The surface that the binder came to cover on protease synthase and sporulation negative regulatory protein PAI 1, from Bacteroidota, spans several β-strands and neighbouring helical segments, and mixes charged, polar and hydrophobic side chains. The binder was a 119-residue nanobody, numbered here sequentially along its chain rather than by an antibody scheme. Every structure and binding effect below, however plausible, was computed rather than measured.

Target sequence, possibly one domain of the protein: MIVSFPHIETKQQITLLCEMASVIWKEAYRDLLSPAQIAYMLDLFFNPSVVDNQISEEHYVYHFITADGITAGFFGVQPRLKENSLFLSKIYLLQKFRGKGLFGQAMHKIIGIARENGLPVIRLQVNKNNTVAINAYIRSGFYIAGSDVFDIGSGYVMDDYIMEYVISR

Starting nanobody: QVQLAETGGGLVQPGGARTLSCAASESISRTYDLGWYRQAPGKPRELVAEITSYGRTFYGDSLKGRFTISRDNAANTVNLQMNNLAPEDTALYYCNAKLLSQYGNYDYWGQGTQVTVSS

Folding the sequences together gives this model.
Amino acid sequence: MIVSFPHIETKQQITLLCEMASVIWKEAYRDLLSPAQIAYMLDLFFNPSVVDNQISEEHYVYHFITADGITAGFFGVQPRLKENSLFLSKIYLLQKFRGKGLFGQAMHKIIGIARENGLPVIRLQVNKNNTVAINAYIRSGFYIAGSDVFDIGSGYVMDDYIMEYVISR
Amino acid sequence: QVQLAETGGGLVQPGGARTLSCAASESISRTYDLGWYRQAPGKPRELVAEITSYGRTFYGDSLKGRFTISRDNAANTVNLQMNNLAPEDTALYYCNAKLLSQYGNYDYWGQGTQVTVSS
């Protein structure tokens, strides 16, 4: 299986990213979030203009995850130089591509990005009820560093763990 | 939601020292970047000191190592130790807490405490 991580840069690629996010979220968060909250958050985070602004103005870097030339998912990271960390904002795989080692290979790529930027820590937020994702991060070497409740507007909150991975040499 | 309250301001003699303290209305988690800013009359607000969630510190250029920021997560406070104060340090000092998250950036400010260095 040949795995690659093409940069997401064009409007067509951003549109595909947002369409994939919609499919993945409706499946993955079905039992964690209400349909109304899923719709709200998809519009908030996976609107093509929002993603385009993240790339152009907020220093986000997005990559597809491809397996044998087929787009299987994507991830998004943000170097936060002031915080001396790489923020892992998003990592998602289509359901049929899960359990094939792609998550681990994407994580290895993300760790490489942190090293290339001289960033000693990768940080992410994950909902406390998303035990599947939490366990995947723990297996990758992340630990729970804290928790917080995030007000995301419209009366919705996200009660998350903050997880960290320390880059070792 | 974090609410911030500054204490420790007042009148001080030139060359004197002062510690400002900022108390949060709820736990300050390690995910917040905490800071002190100041604003003299007719001037823009400027960075005095910042301490990130990982303990990195940043200071305004004009401070020349006279100020030290620290955080005490057990006491829910961020402190600013100010030494060798001069009349140009006279300002309203604001506590700040920033949270950068995937859901947006949150930016909380205190009401400020006045520090006046006599001329």

Each variant made one swap in the best design so far, usually in one of the three binding loops, CDR1, CDR2 and CDR3. The starting nanobody could not be placed reliably on the target.

## Variant 1: Leu100Val

Compared with the starting design, the binder carrying Leu100Val showed essentially no change in predicted affinity. The swap shortened a hydrophobic side chain in CDR3. Neither version had a dependable placement, so no contacts could be compared, and leucine stayed.

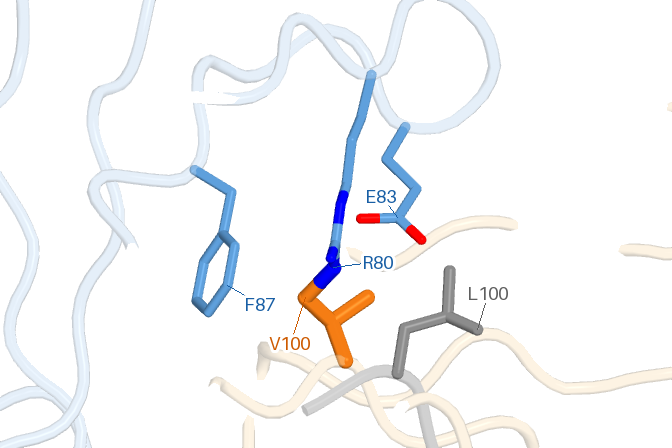
Leu100Val with target Arg80, Glu83 and Phe87, showing the old side chain in gray, the new one in orange and the target's residues in blue. Here and below, any dashes link polar atoms that lie close in one sampled model; the text goes by what most predictions agree on, which may be fewer bonds.

## Variant 2: Ser101Leu

Ser101Leu was a predicted setback. A small polar side chain in CDR3 became a larger, greasy one, but the binding mode remained too uncertain to show why that hurt. Serine was retained.

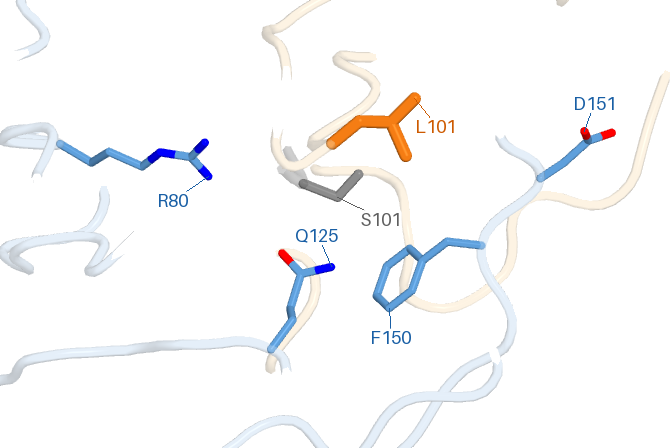
Ser101Leu with target Arg80, Gln125, Phe150 and Asp151.

## Variant 3: Tyr103Met

After Tyr103Met, the binder was expected to bind more loosely. Methionine kept hydrophobic character at this CDR3 position but gave up the aromatic ring and its hydroxyl. With neither design convincingly positioned, the loss could not be traced to a contact. Tyrosine stayed.

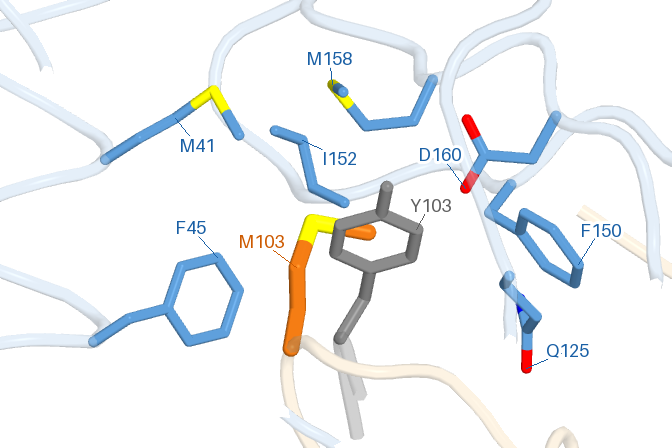
Tyr103Met with target Met41, Phe45, Phe150, Ile152, Met158 and Asp160.

## Variant 4: Arg30Asn

The Arg30Asn variant's modelled grip was about as tight as before. Replacing a long, positive CDR1 side chain with a short, neutral amide left the placement unresolved, and the swap was set aside.

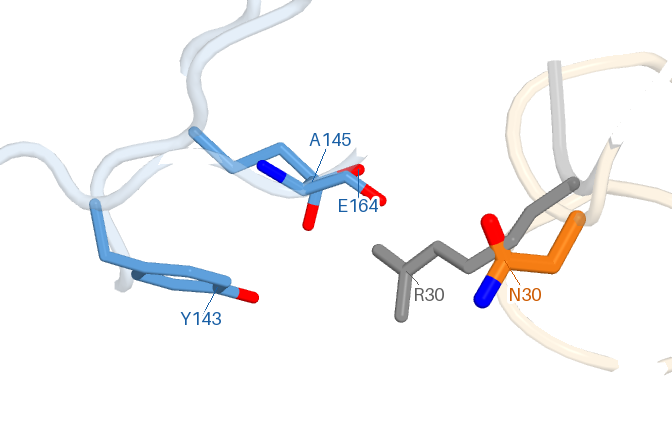
Arg30Asn with target Tyr143, Ala145 and Glu164.

## Variant 5: Arg56Lys

Relative to the starting design, Arg56Lys left the computed affinity about level. This CDR2 swap preserved the positive charge, but with no trustworthy complex before or after, it said little about the position's role. Arginine remained.

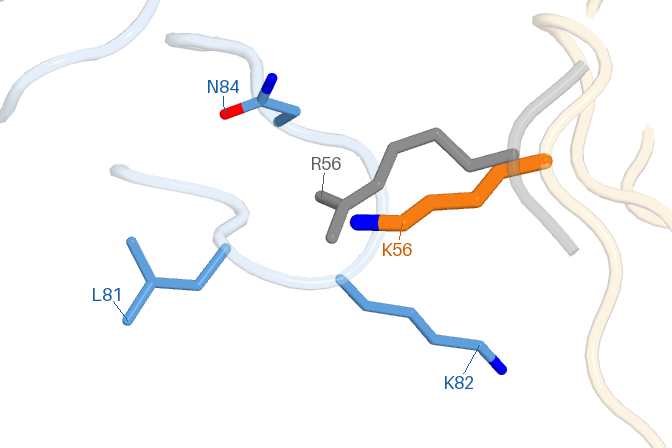
Arg56Lys with target Leu81, Lys82 and Asn84.

## Variant 6: Arg30Phe

Arg30Phe was a predicted improvement. The nanobody now settled into a well-defined position, with its new Phe30 resting against the target's Ala145, Gly146 and Ile162. Alanine and glycine leave room for another side chain to approach the strand, and isoleucine offers a greasy flank. Since polar asparagine had made no difference, the gain probably came from adding a hydrophobic group rather than just removing a charge. This became the best design so far.

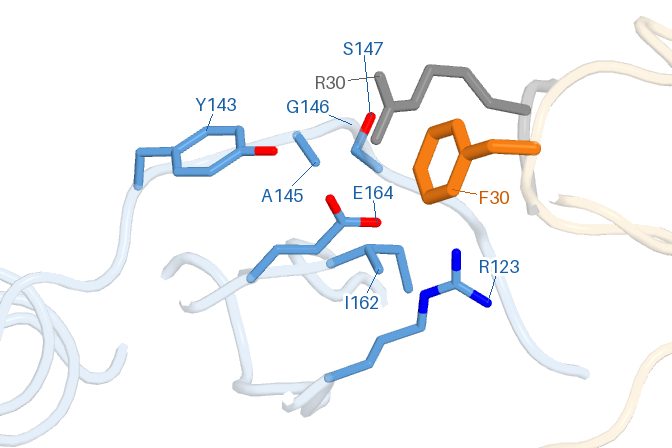
Arg30Phe with target Ala145, Gly146, Ile162 and nearby Arg123.

## Variant 7: Ser101Thr

With Ser101Thr, the binder was predicted to hold on much as before. Ser101 had touched the target's Phe150, and threonine reached Gln125 as well. Elsewhere, binder Thr31 gained packing against target Arg123 but lost its hydrogen bond to Asp148, while binder Phe30 and Tyr54 lost packing against target Gly146 and Glu164, respectively. The gains and losses may have cancelled, and serine stayed.

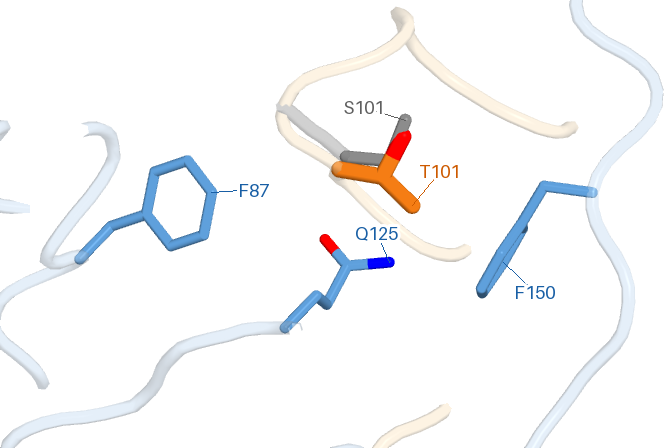
Ser101Thr with target Phe87, Gln125 and Phe150.

## Variant 8: Arg56Tyr

The Arg56Tyr variant's computed grip was looser than that of the best design so far. Arg56 had hydrogen-bonded to the backbone of the target's Leu81 and Lys82, and with tyrosine the complex lost its clear geometry. Arginine's flexible arm ends in several hydrogen-bond donors suited to backbone carbonyls, an arrangement that a rigid ring with one hydroxyl probably could not copy. The swap was dropped.

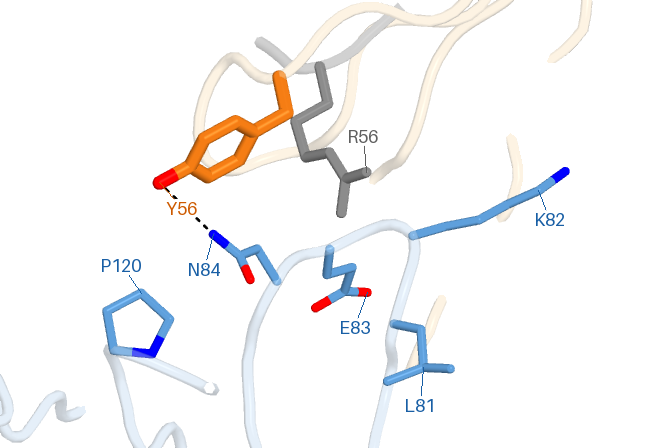
Arg56Tyr with target Leu81, Lys82, Glu83 and Asn84.

## Variant 9: Tyr103Arg

Against the best design so far, the binder carrying Tyr103Arg showed a large loss of predicted affinity. Tyr103 had nestled among the target's Met41, Phe45, Phe150, Ile152, Met158 and Asp160, hydrogen-bonding to the aspartate. With arginine, no reliable placement survived. It could in principle have paired with Asp160, but its charge was presumably a poor match for the hydrophobic walls. Tyrosine was kept.

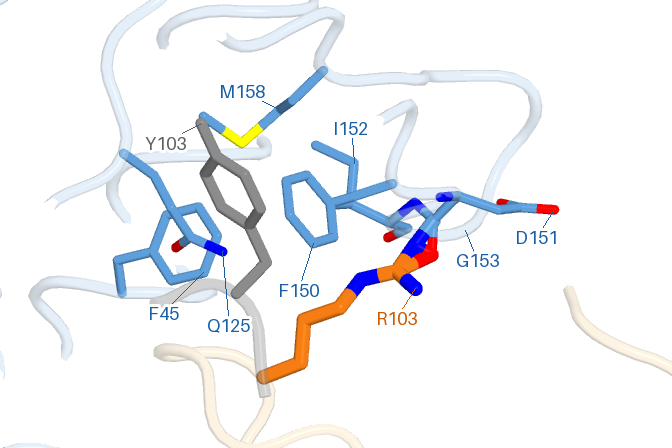
Tyr103Arg with target Phe45, Phe150, Ile152 and Met158.

## Variant 10: Arg56Ile

Arg56Ile was a setback in the modelling. Isoleucine's side chain could not replace arginine's hydrogen bonds to the backbone of target Leu81 and Lys82, and the placement again became uncertain. Together with the tyrosine result, this suggested that the site called for a long hydrogen-bond donor rather than hydrophobic bulk. Arginine stayed.

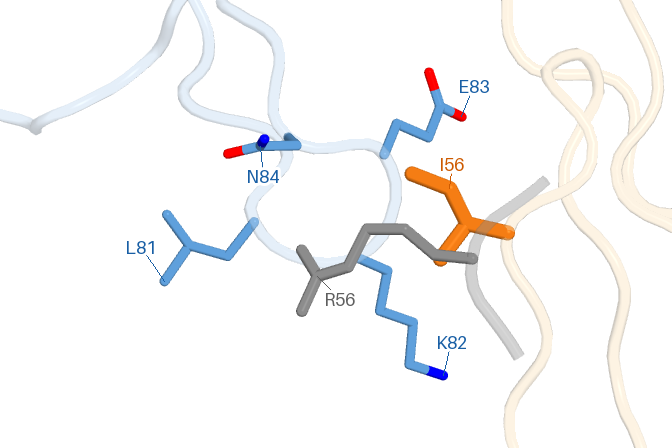
Arg56Ile with target Leu81, Lys82, Glu83 and Asn84.

## Variant 11: Gln102Asn

After Gln102Asn, the binder was expected to bind more tightly. In CDR3, Gln102 had lain against the target's Phe87 and Gln125 and hydrogen-bonded to the backbone of Gln125. Asparagine, shorter by one methylene, instead lay against Phe87 and Ser89 and hydrogen-bonded to both the side chain and the backbone of Ser89. Its own backbone kept a bond to Gln125, and the backbone of binder Phe30 gained one to target Arg123.

The shorter reach apparently put the same amide group among better partners. The swap was carried forward alongside Phe30.

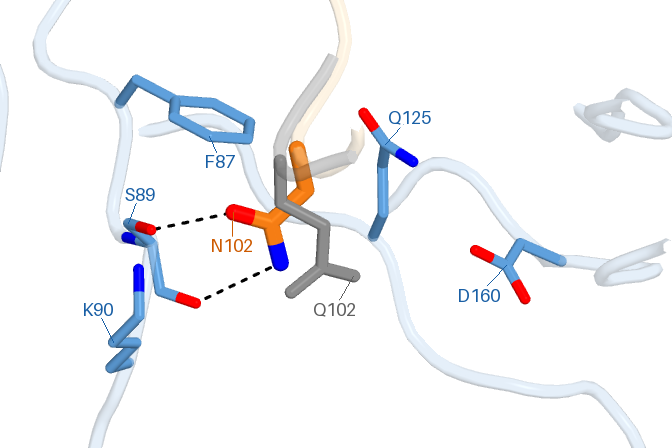
Gln102Asn with target Phe87, Ser89 and Gln125.

## Variant 12: Thr52Val

The Thr52Val variant's predicted grip was neither clearly tighter nor looser. Thr52 in CDR2 had touched the target's Lys82 and Glu83, whereas valine, similar in shape but without the hydroxyl, touched only Lys82. Binder Ser29 gained a hydrogen bond to target Asp148, and binder Tyr106 one to the backbone of Asp151. Meanwhile, binder Phe30 lost its backbone bond to target Arg123, and Thr31 its packing against Phe150. This looked like an even trade, and threonine remained.

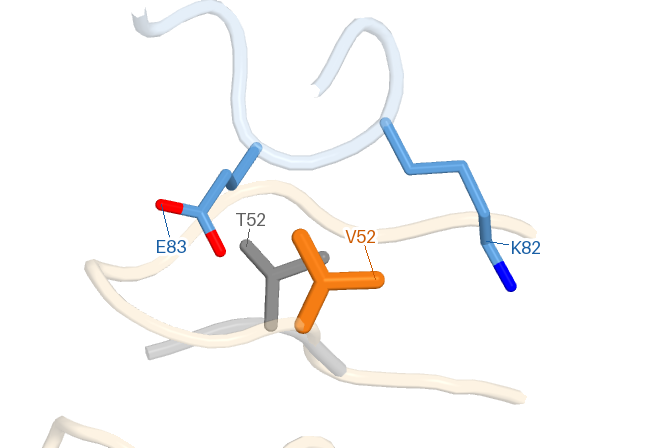
Thr52Val with target Lys82 and Glu83.

## Variant 13: Phe30Leu

Compared with the best design so far, the binder carrying Phe30Leu gained predicted affinity. Phe30 had by then been resting on the target's Ala145 and Gly146, while leucine rested on Gly146 and Ile162. The backbone hydrogen bond to Arg123 persisted. A smaller, branched hydrophobe may have fitted this patch better than a flat ring, and leucine was adopted.

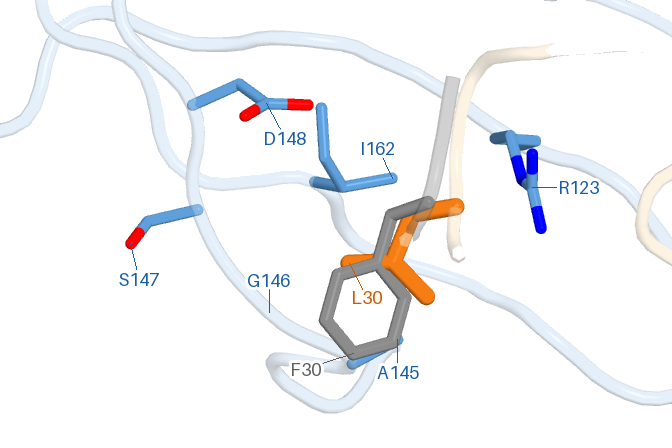
Phe30Leu with target Arg123, Ala145, Gly146 and Ile162.

## Variant 14: Tyr103Phe

Tyr103Phe was a major predicted setback. The swap removed only the hydroxyl, the group able to hydrogen-bond to the target's Asp160, yet the whole complex became ill-defined. Phenylalanine offered the same ring to the hydrophobic pocket, so packing alone seemed insufficient, perhaps because it left the aspartate covered without a partner. Methionine and arginine had also fared worse, and only tyrosine combined ring and donor. It was retained.

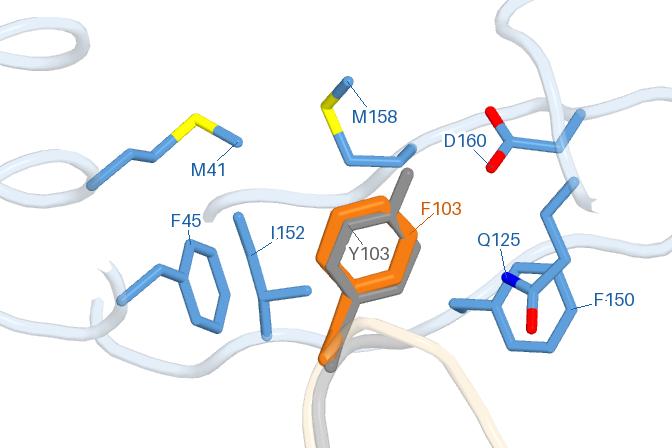
Tyr103Phe with target Met41, Phe45, Phe150, Ile152, Met158 and Asp160.

## Variant 15: Ser53Leu

After Ser53Leu, the binder was modelled as binding more tightly. Ser53 in CDR2 had only grazed the target's Arg123. Leucine leaned against it, while the neighbouring binder Tyr54 gave up its own packing there. Although arginine is charged, its hydrocarbon stem and flat tip offer surfaces that a nonpolar side chain can cover, which may explain the gain. The swap joined Leu30 and Asn102.

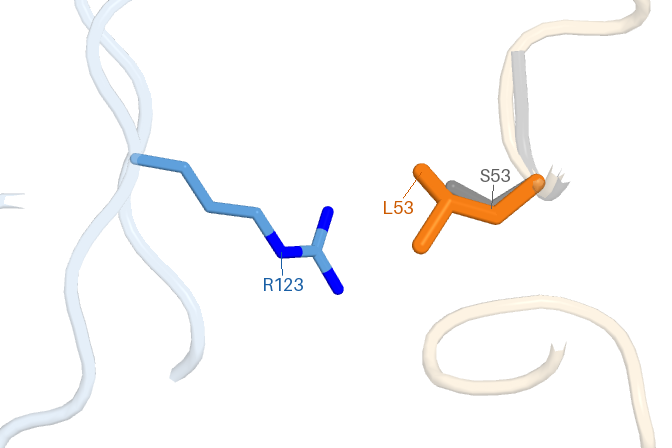
Ser53Leu with target Arg123.

## Variant 16: Leu30Phe

The Leu30Phe variant's predicted grip was looser than before. In this background, Leu30 packed only against the target's Gly146. Phenylalanine added Ala145 and kept the backbone bond to Arg123, so the contacts did not explain the loss. The result did agree with the earlier preference for leucine, which stayed.

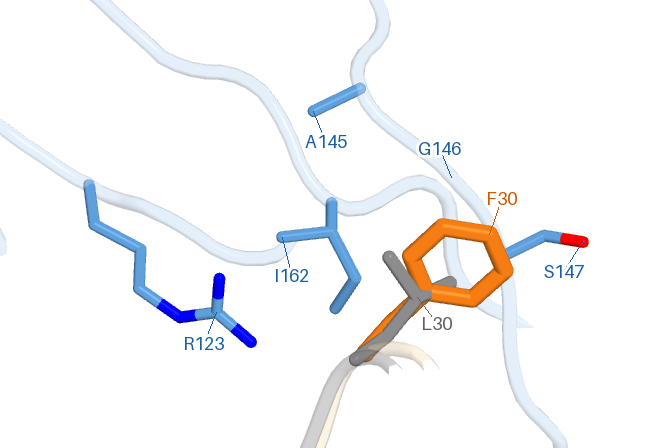
Leu30Phe with target Arg123, Ala145, Gly146 and Ile162.

## The resulting design

The best design overall was variant 15, which differed from the start by Arg30Leu/Ser53Leu/Gln102Asn. It had a well-defined modelled interface and was predicted to bind far better than the starting nanobody.

Final sequence: QVQLAETGGGLVQPGGARTLSCAASESISLTYDLGWYRQAPGKPRELVAEITLYGRTFYGDSLKGRFTISRDNAANTVNLQMNNLAPEDTALYYCNAKLLSNYGNYDYWGQGTQVTVSS

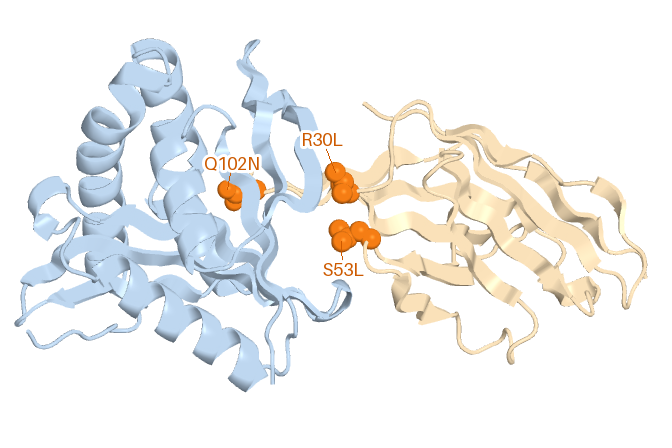
The whole final complex, with the target in pale blue, the binder in pale orange and the side chains that differ from the start as orange spheres.

## What this target wants

In CDR3, the predictions favored tyrosine at binder position 103, with its ring among the target's Met41, Phe45, Phe150, Ile152 and Met158 and a hydrogen bond to Asp160. Beside it, they favored the short amide of Asn102 for bonding to target Ser89, and a small serine or threonine at 101.

In CDR1, they favored a hydrophobic residue at position 30, leucine over phenylalanine, lying on target Gly146. In CDR2, they favored Leu53 against target Arg123, and Arg56 for the backbone of Leu81 and Lys82. Binder Glu50 also formed a salt bridge with target Lys82, Tyr54 hydrogen-bonded to Arg123 and Glu164, and Thr31 to Asp148, though none of these binder residues was varied.

The predictions argued against leucine at 101, tyrosine or isoleucine at 56, and above all against giving up either the ring or the hydroxyl of Tyr103.